# Fitting a minibinder to a fungal CENP-V/GFA domain

The site on this target, a CENP-V/GFA domain-containing protein from Dikarya, posed a mixed chemical problem. Its strands and loops present nonpolar side chains alongside amides, charged groups and exposed backbone, so a binder has to cover greasy surface without stranding polar groups away from water.

Target sequence: MPTSNSHSNFPLSGSAQDGWSKEDEATATCFCGAVQLAFPTQGPGLVNTFVCHCHDCRKITASMFASNFTVADTHLKHLRGQENLTKFSQANTIKTHNSMTNYFCSTCGTLLYRVSSGSPGYSILRIGTIDDFDLQETKLKPQVEQFVEGRVAWLEKLNLGVPQVEGRMATAEDIHG

Starting minibinder, 70 residues: GSKTYTVEELAEILREEGGLKLTFAMSEMKEGMTEEEMVQAYLDVFAYLGQDLPEYKESVRELARATWNN

Predicted structure:
Amino acid sequence: MPTSNSHSNFPLSGSAQDGWSKEDEATATCFCGAVQLAFPTQGPGLVNTFVCHCHDCRKITASMFASNFTVADTHLKHLRGQENLTKFSQANTIKTHNSMTNYFCSTCGTLLYRVSSGSPGYSILRIGTIDDFDLQETKLKPQVEQFVEGRVAWLEKLNLGVPQVEGRMATAEDIHG
Amino acid sequence: GSKTYTVEELAEILREEGGLKLTFAMSEMKEGMTEEEMVQAYLDVFAYLGQDLPEYKESVRELARATWNN
């Protein structure tokens, strides 16, 4: 039992209530509960945490930004439902020829993580799938905001108190020589 | 092997490739550094990008130490 207080420790949203959180490891579960991952909450294995405001991230998450954390695959566990994941692959840019593959629960559509062919051995998980909501505010709080030129104007900033870095977005003119 | 990068090169890696690729480049320099030099290298990159407000320092140090410990 994670706690003994009078309310749930883990998400009241979603169907699954069997997530857990330990000192150095915790779970991320899709909305319906079919897919569950375990990830490190500190190094080794926890690489970074960040927000991305780029338009691709807004589109793929159907949200105004992506909230991400990167883990080394050596420290990522598929506790259940790996066979229930579906995927979508796309080229990242013509310049790099890297592919980005996003993995979703085929039952409920929750976006669990992505991988890039340019960064083998690492997975980028979504902070919103973490079962222990306190971690979202502490150990997994974003450290950097990226592609801030893509931030939706009505947000202005997230008040995170972290560096805000522009990215170089590809355009049709960038593809020409 | 070990490789060195200038602050400008590291900043361009962050902008063009993202934070994970910056972490890889910083890791390549780890062999020739102390932990505090790694922290300072990250702080220098963000300062080069104009991102050196006092409230940013702790998150940047955490990022650097995550690189050091991985």
């Amino acid at each position: 039992m994670p706690t003994s207080n009078s309310h749930s420790n883990f998400p009241l949203s979603g169907s699954a209530q069997d997530g857990w959180s330990k000192e150095d490891e915790a779970t991320a579960t899709c909305f319906c509960g079919a897919v569950q991952l375990a990830f490190p909450t500190q190094g080794p294995g926890l690489v970074n945490t960040f927000v991305c405001h780029c338009h691709d991230c807004r589109k793929i998450t159907a949200s105004m930004f992506a909230s991400n954390f990167t883990v080394a695959d050596t420290h990522l566990k598929h506790l259940r439902g790996q066979e229930n994941l579906t995927k979508f692959s796309q080229a990242n840019t013509i310049k790099t020829h890297n592919s980005m593959t996003n993995y979703f629960c085929s039952t409920c559509g929750t976006l669990l993580y992505r991988v890039s062919s340019g960064s083998p051995g690492y997975s980028i998980l979504r902070i919103g799938t973490i079962d222990d909501f306190d971690l979202q505010e502490t150990k997994l709080k974003p450290q950097v905001e990226q592609f801030v030129e893509g931030r939706v104007a009505w947000l202005e900033k997230l008040n995170l108190g972290v560096p805000q870095v522009e990215g170089r977005m590809a355009t049709a003119e960038d593809i020409h020589g | 092997g070990s490789k060195t990068y200038t602050v400008e090169e590291l900043a361009e890696i962050l902008r063009e490739e993202g934070g994970l690729k910056l972490t890889f480049a910083m890791s390549e320099m780890k062999e020739g550094m102390t932990e505090e030099e790694m922290v300072q290298a990250y702080l220098d990159v963000f300062a080069y990008l104009g991102q050196d407000l006092p409230e940013y320092k702790e998150s940047v140090r955490e990022l650097a130490r995550a690189t050091w410990n991985n």

All structures and binding effects described here came from computation rather than experiment. Each variant was made from the best design so far and compared with it.

## Helix 2 against the target's strands

G19I was predicted to be strongly beneficial. The binder's Gly19, in helix 2, had offered only a backbone hydrogen bond to target Gln146. Isoleucine kept that bond and added packing against target Phe50 and Val144. Covering those nonpolar strand residues probably outweighed the contacts lost elsewhere, from binder Leu20, Thr23 and Ser59 to target Ser119, Val47 and the Gln143 backbone, respectively. The substitution was carried forward.

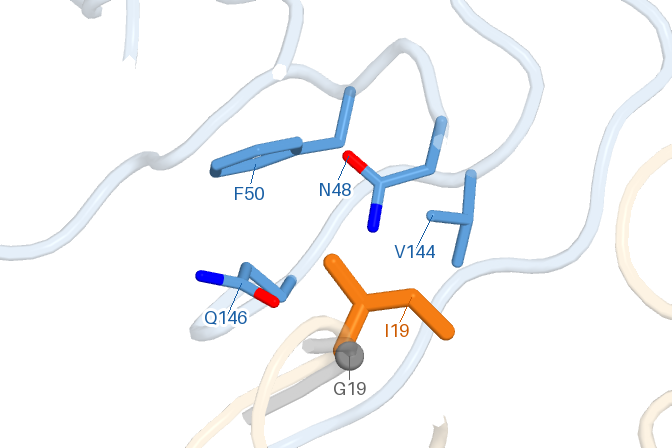
G19I, with the old side chain in gray, the new one in orange, and target Asn48, Phe50, Val144 and Gln146 in blue. Only one of the repeated predictions is pictured each time, with dashes for its possible hydrogen bonds; the text follows the consensus of the predictions, so the two can differ.

## Helix 4 and the loop before it

With N69W, predicted affinity was much lower. The binder's Asn69, at the end of helix 4, had only grazed target Pro44, and tryptophan found no stable partner on the target. A large ring left exposed may be costly, but so small a change in contacts did not explain so large a drop.

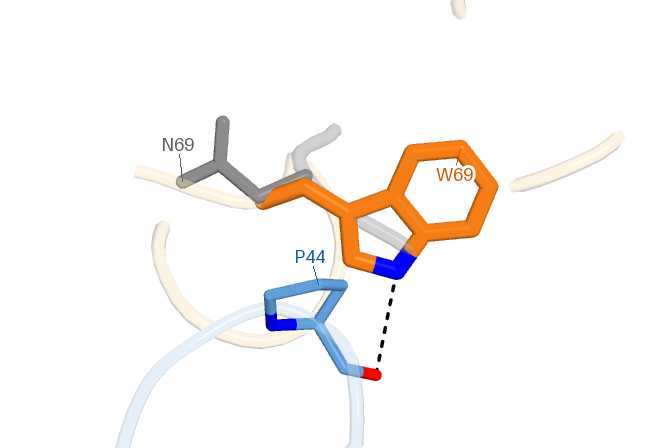
N69W beside target Pro44.

E62N, also in helix 4, was predicted to be neutral. Both glutamate and asparagine hydrogen-bonded to target Gln143, suggesting that this contact did not need a charge. Binder Ser59 gained contacts with target Gln143 and Val162, while binder Arg15 came near the similarly charged target Arg168. Glu62 was retained.

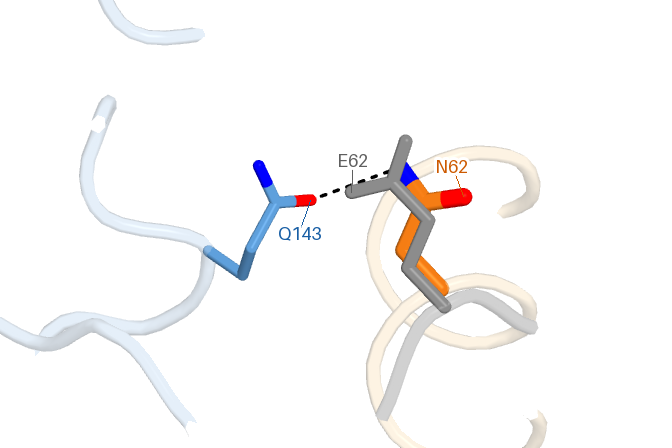
E62N beside target Gln143.

The Q51K variant was predicted to bind far more weakly. From the binder's loop, Gln51 had rested against target Pro163 and Gln164 and hydrogen-bonded to the Gln164 backbone. The lysine variant could not be placed reliably on the target, so its contacts were unknown. Plausibly, a longer, charged side chain could not reproduce the fit of the neutral amide.

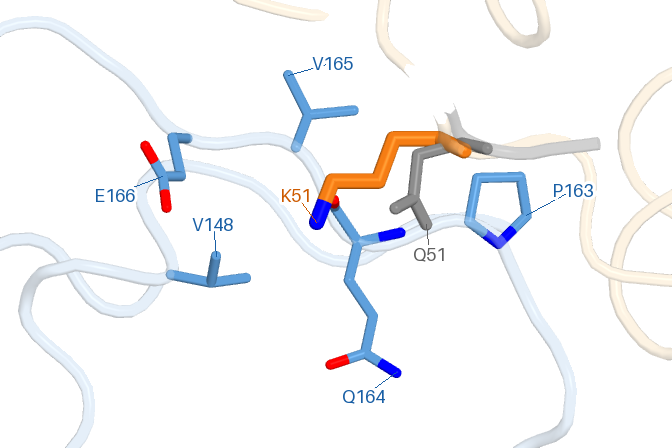
Q51K laid onto the earlier design's pose, near target Pro163, Gln164 and Val165.

Q51S/E55A was computed to be highly unfavorable. Serine preserved the hydrogen bond to the target's Gln164 backbone but lost the packing against Pro163 and Gln164. At binder position 55, in helix 4, glutamate and alanine both merely brushed target Gly161. The lost packing offered one explanation, although neither substitution was tested alone.

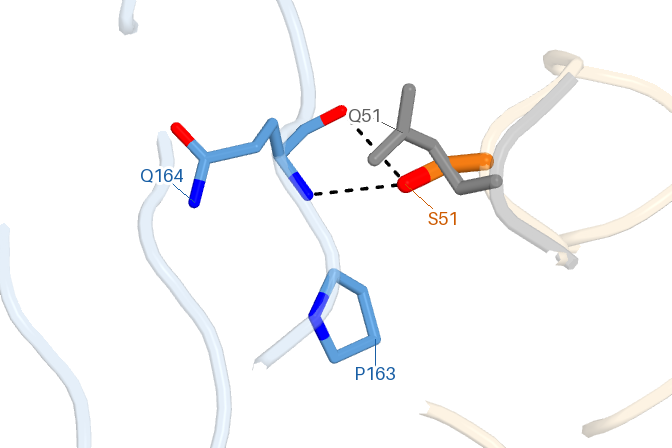
Q51S with target Pro163 and Gln164.

## Helix 2 and its neighboring helices

Predicted affinity was far lower for I19R/L49R. Binder Ile19 had covered target Phe50 and Val144, while Leu49, in binder helix 3, had made only marginal contact with target Val165. No dependable bound structure emerged. Putting charges against nonpolar surface is generally expensive, but either arginine, or both, could have been responsible.

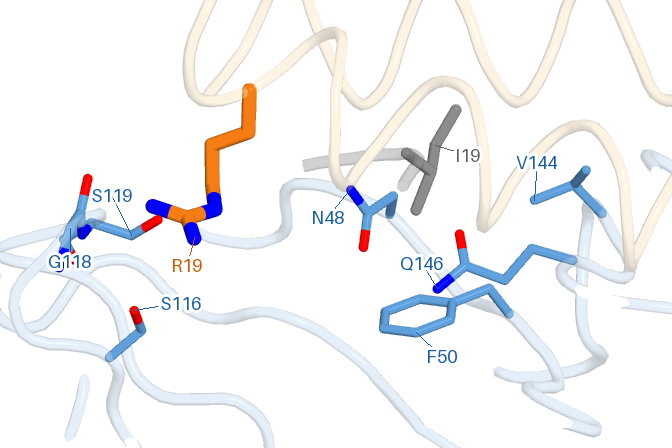
I19R laid onto the earlier design's pose, near target Asn48, Phe50, Val144 and Gln146.

I19H was predicted to be strongly deleterious. It replaced the isoleucine lying against target Phe50 and Val144 with a flat, polar ring, and the binder's placement became uncertain. Since glycine had also fared much worse than isoleucine, the likely preference here was for nonpolar bulk of a suitable shape.

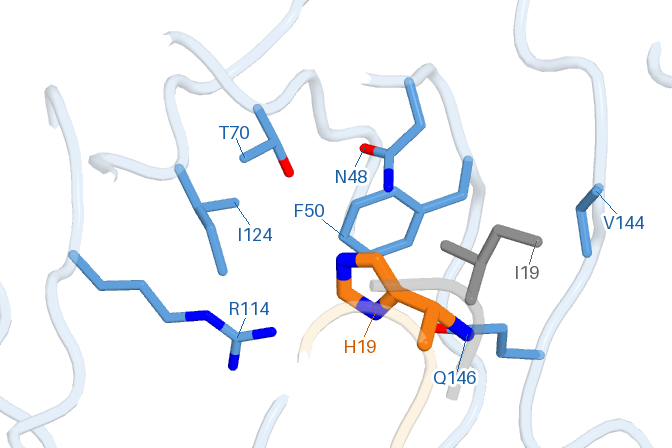
I19H among target Asn48, Phe50, Ile124, Val144 and Gln146.

The R15L/F24A variant was predicted to bind much more weakly. Arg15, in binder helix 1, had shared a backbone-to-backbone hydrogen bond with target Arg168, and Phe24, in binder helix 2, had leaned on target Ser119 and Tyr122. The modelled complex was too uncertain to read new contacts from. Alanine may have been too short to reach, but its effect could not be separated from that of the leucine.

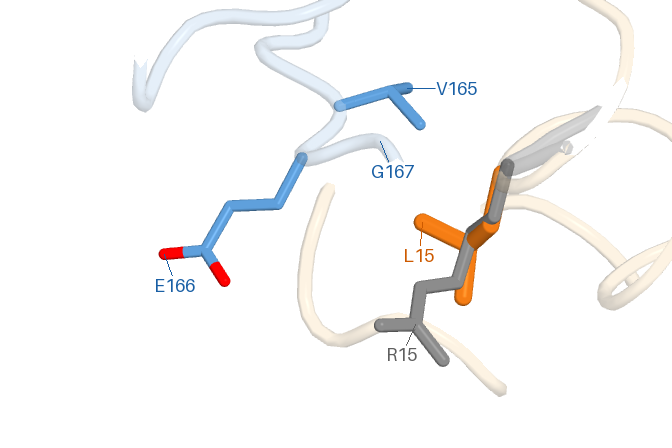
R15L laid onto the earlier design's pose, near target Val165, Glu166 and Gly167.

For F24I, predicted affinity was higher. Isoleucine met the same target residues as phenylalanine, Ser119 and Tyr122, while binder Ile19 gained packing against target Asn48 and binder Leu20 regained target Ser119. The smaller side chain may have let helix 2 settle more snugly, enough to offset binder Arg15 approaching the positive charge of target Arg168. Ile24 joined Ile19 in the best design so far.

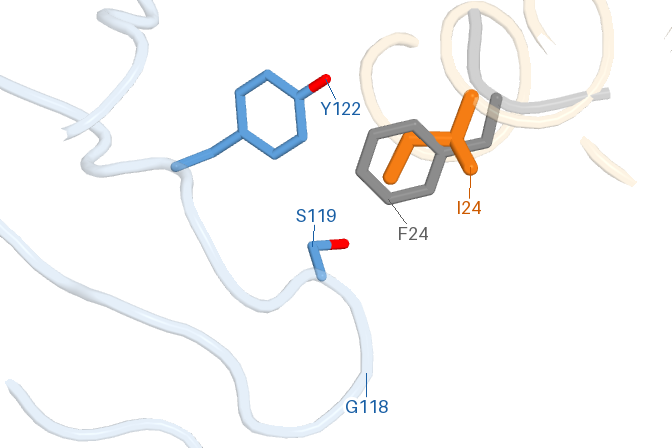
F24I with target Gly118, Ser119 and Tyr122.

## Around target Val47

A66R was computed to be very unfavorable. The binder's Ala66, in helix 4, had sat just within reach of target Leu46 and Val47. With arginine there, no convincing binding arrangement was found. Crowding by the long side chain and the cost of partly burying its charge were both possible causes.

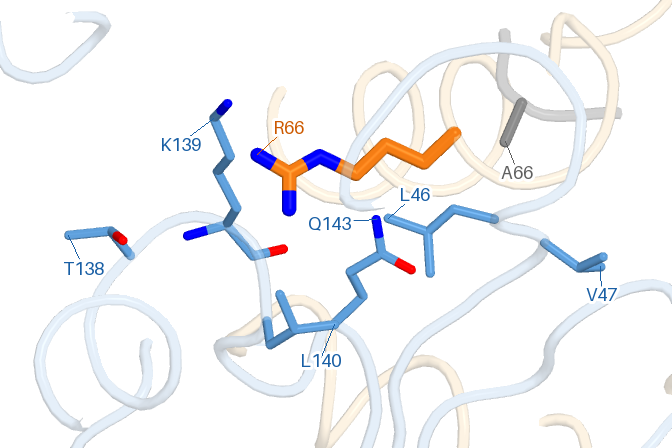
A66R laid onto the earlier design's pose, near target Leu46, Val47, Lys139 and Gln143.

The pair L14R/T23W was predicted to be severely deleterious. Leu14, in binder helix 1, had contacted target Val165, while Thr23, in binder helix 2, had touched target Val47 and hydrogen-bonded to target Asn48. The variant had no trustworthy placement. One substitution put charge at a nonpolar contact and the other put a bulky ring in place of a small polar group, so either could have disrupted the fit.

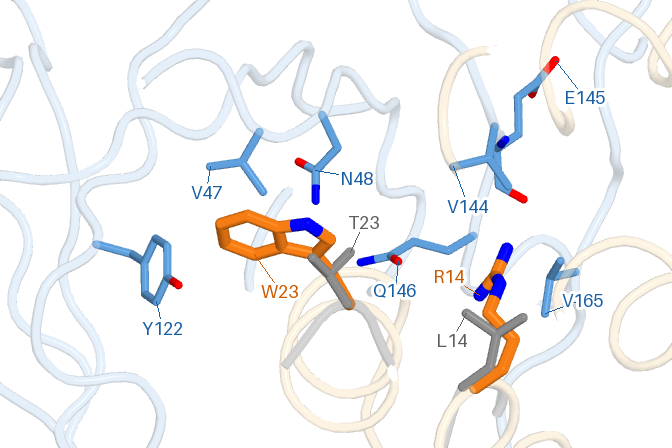
L14R/T23W laid onto the earlier design's pose, near target Val47, Asn48 and Val165.

With K21G/A66N, the binder was predicted to bind more tightly. Lys21, in helix 2, had hydrogen-bonded to the backbone of target Gly118, and glycine made no lasting contact in its place. Binder Asn66, however, packed against target Val47 and hydrogen-bonded to its backbone, where alanine had hardly reached. A short, neutral amide may suit this spot better than either alanine or arginine, though the gain could only be assigned to the pair. Both substitutions were carried forward.

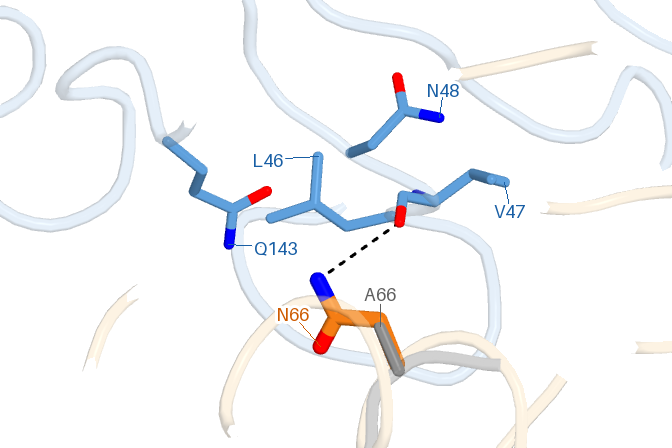
A66N with target Leu46, Val47, Asn48 and Gln143.

## Helices 1 and 2, from target Arg168 to Asn48

R15V was computed to be unfavorable. Binder Arg15 had lain against target Arg168, placing two positive charges close together. Valine removed that pairing, kept the backbone hydrogen bond and contacted target Gly167 and Arg168, while binder Glu16 gained a salt bridge to the same arginine. These apparently helpful changes did not explain the outcome, and Arg15 stayed.

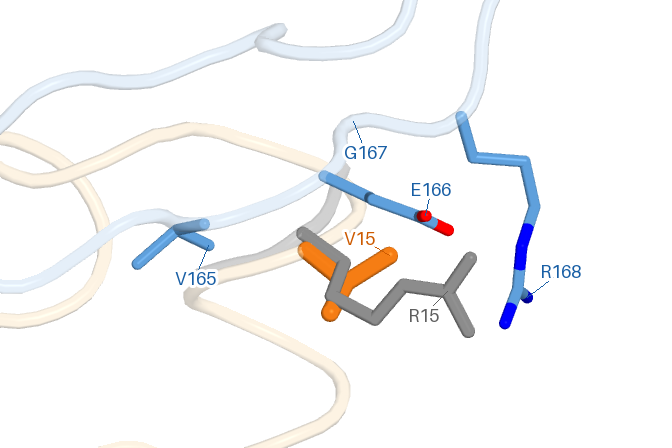
R15V alongside target Val165, Glu166, Gly167 and Arg168.

Predicted affinity was lower with E12I/L14P, both in helix 1. Binder Glu12 had packed against target Arg168 and formed a salt bridge with it, and isoleucine kept neither interaction. Pro14 still reached target Val165, but proline lacks the backbone NH that helps hold a helix together. Binder Ile19 also lost target Asn48, although binder Glu16 and Ser59 gained contacts. The missing salt bridge, a distorted helix or both could have accounted for the decline.

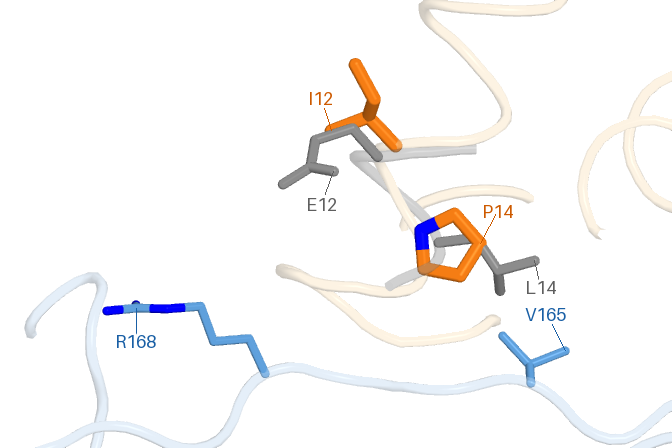
E12I/L14P with target Val165 and Arg168.

T23S, in helix 2, was predicted to be strongly deleterious. Serine retained threonine's hydrogen bond to target Asn48 but no longer packed against target Val47, and a new contact between binder Ser59 and target Val162 did not compensate. Threonine differs from serine by a single methyl group, which probably mattered by covering Val47 and perhaps by steadying the hydroxyl.

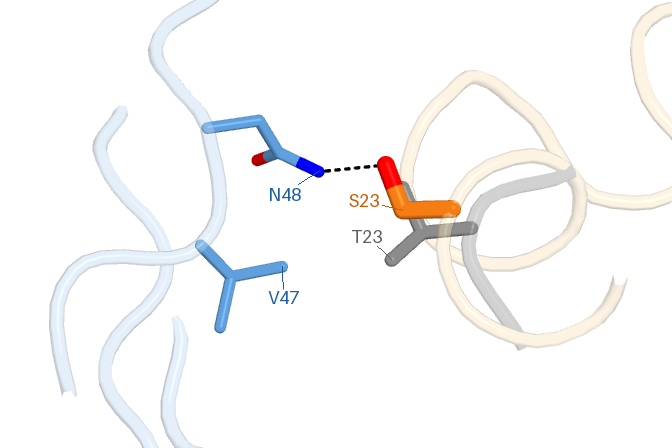
T23S with target Val47 and Asn48.

The L14E variant was predicted to bind more weakly. Like leucine, glutamate touched target Val165, but it brought a carboxylate toward a side chain that cannot solvate it, which was a likely penalty. Binder Ile19 also lost its contact with target Asn48. Gains elsewhere, including a salt bridge from binder Glu16 to target Arg168, were not enough.

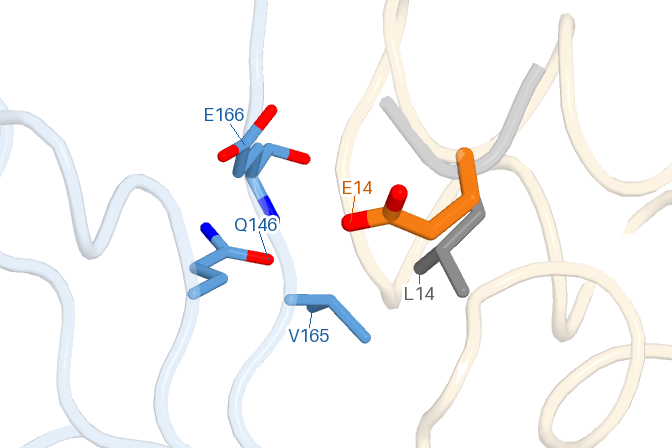
L14E near target Gln146, Val165 and Glu166.

## Helix 4 against the target's Pro163 loop

L63M left predicted affinity essentially unchanged. Binder Leu63 had rested on target Asn48 and Gln143, whereas methionine kept Gln143 and exchanged Asn48 for Pro163. This looked like an even trade between nonpolar side chains of similar size, and leucine was kept.

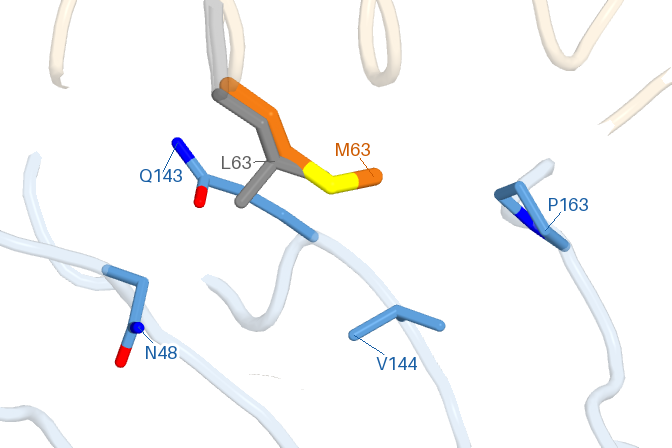
L63M among target Asn48, Gln143, Val144 and Pro163.

Y56H was computed to be unfavorable. The binder's Tyr56 had spanned target Gly161, Val162 and Pro163. Histidine stayed against the latter two and added a hydrogen bond to the Val162 backbone, but lost Gly161. The broader coverage of the tyrosine ring appeared to be worth more than the new bond.

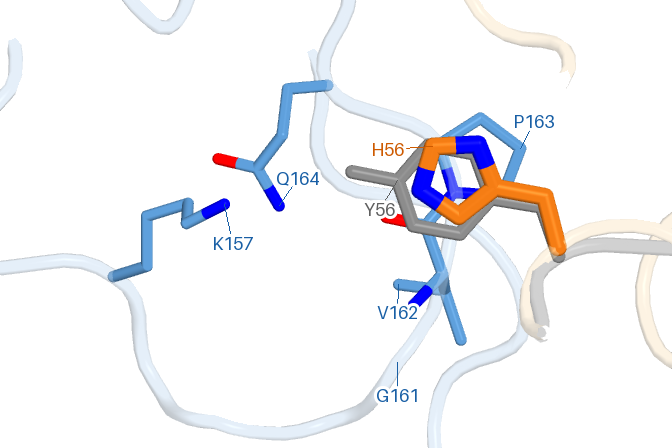
Y56H near target Gly161, Val162 and Pro163.

## The interface as a whole

The best design overall carried G19I/K21G/F24I/A66N. It was predicted to bind far more tightly than the start, and its interface was modelled with confidence.

Final sequence: GSKTYTVEELAEILREEGILGLTIAMSEMKEGMTEEEMVQAYLDVFAYLGQDLPEYKESVRELARNTWNN

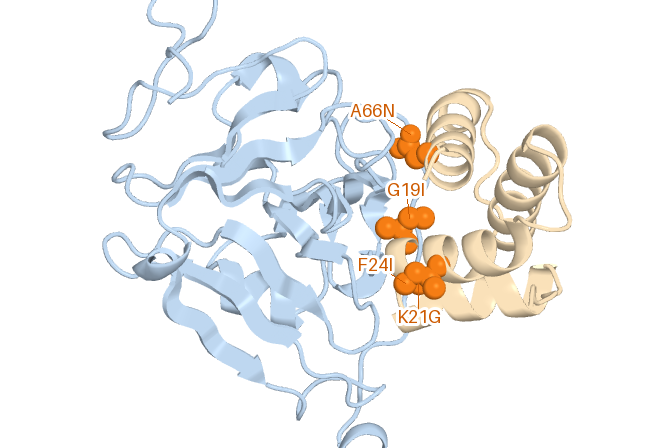
The final complex, with the target in pale blue, the binder in pale orange, and side chains that differ from the start as orange spheres.

The predictions favored a binder whose helix 2 presented compact, branched side chains: isoleucine at position 19 against target Asn48, Phe50 and Val144, threonine at 23 serving both target Val47 and Asn48, and isoleucine at 24 against target Ser119 and Tyr122. Along the target's loop from Gly161 to Val165, they favored binder residues that supplied packing, namely nonpolar Leu14, the neutral amide of Gln51 and the broad ring of Tyr56. Binder Leu20 and Phe46 also sat in the interface but were never varied.

At the edges, the predictions supported keeping binder Glu12 and Arg15 beside target Arg168, and placing Asn66 by the target's Val47 backbone, although the evidence for Glu12 and Asn66 came only from paired substitutions. Binder positions 62 and 63 each tolerated a chemically related replacement.

The changes to avoid, by these predictions, were charged or polar groups at binder positions 14 and 19, lysine at 51, and the large residues arginine at 66 and tryptophan at 69. Giving up packing was also disfavored at positions 23 and 56, even when the smaller side chain kept or added a hydrogen bond.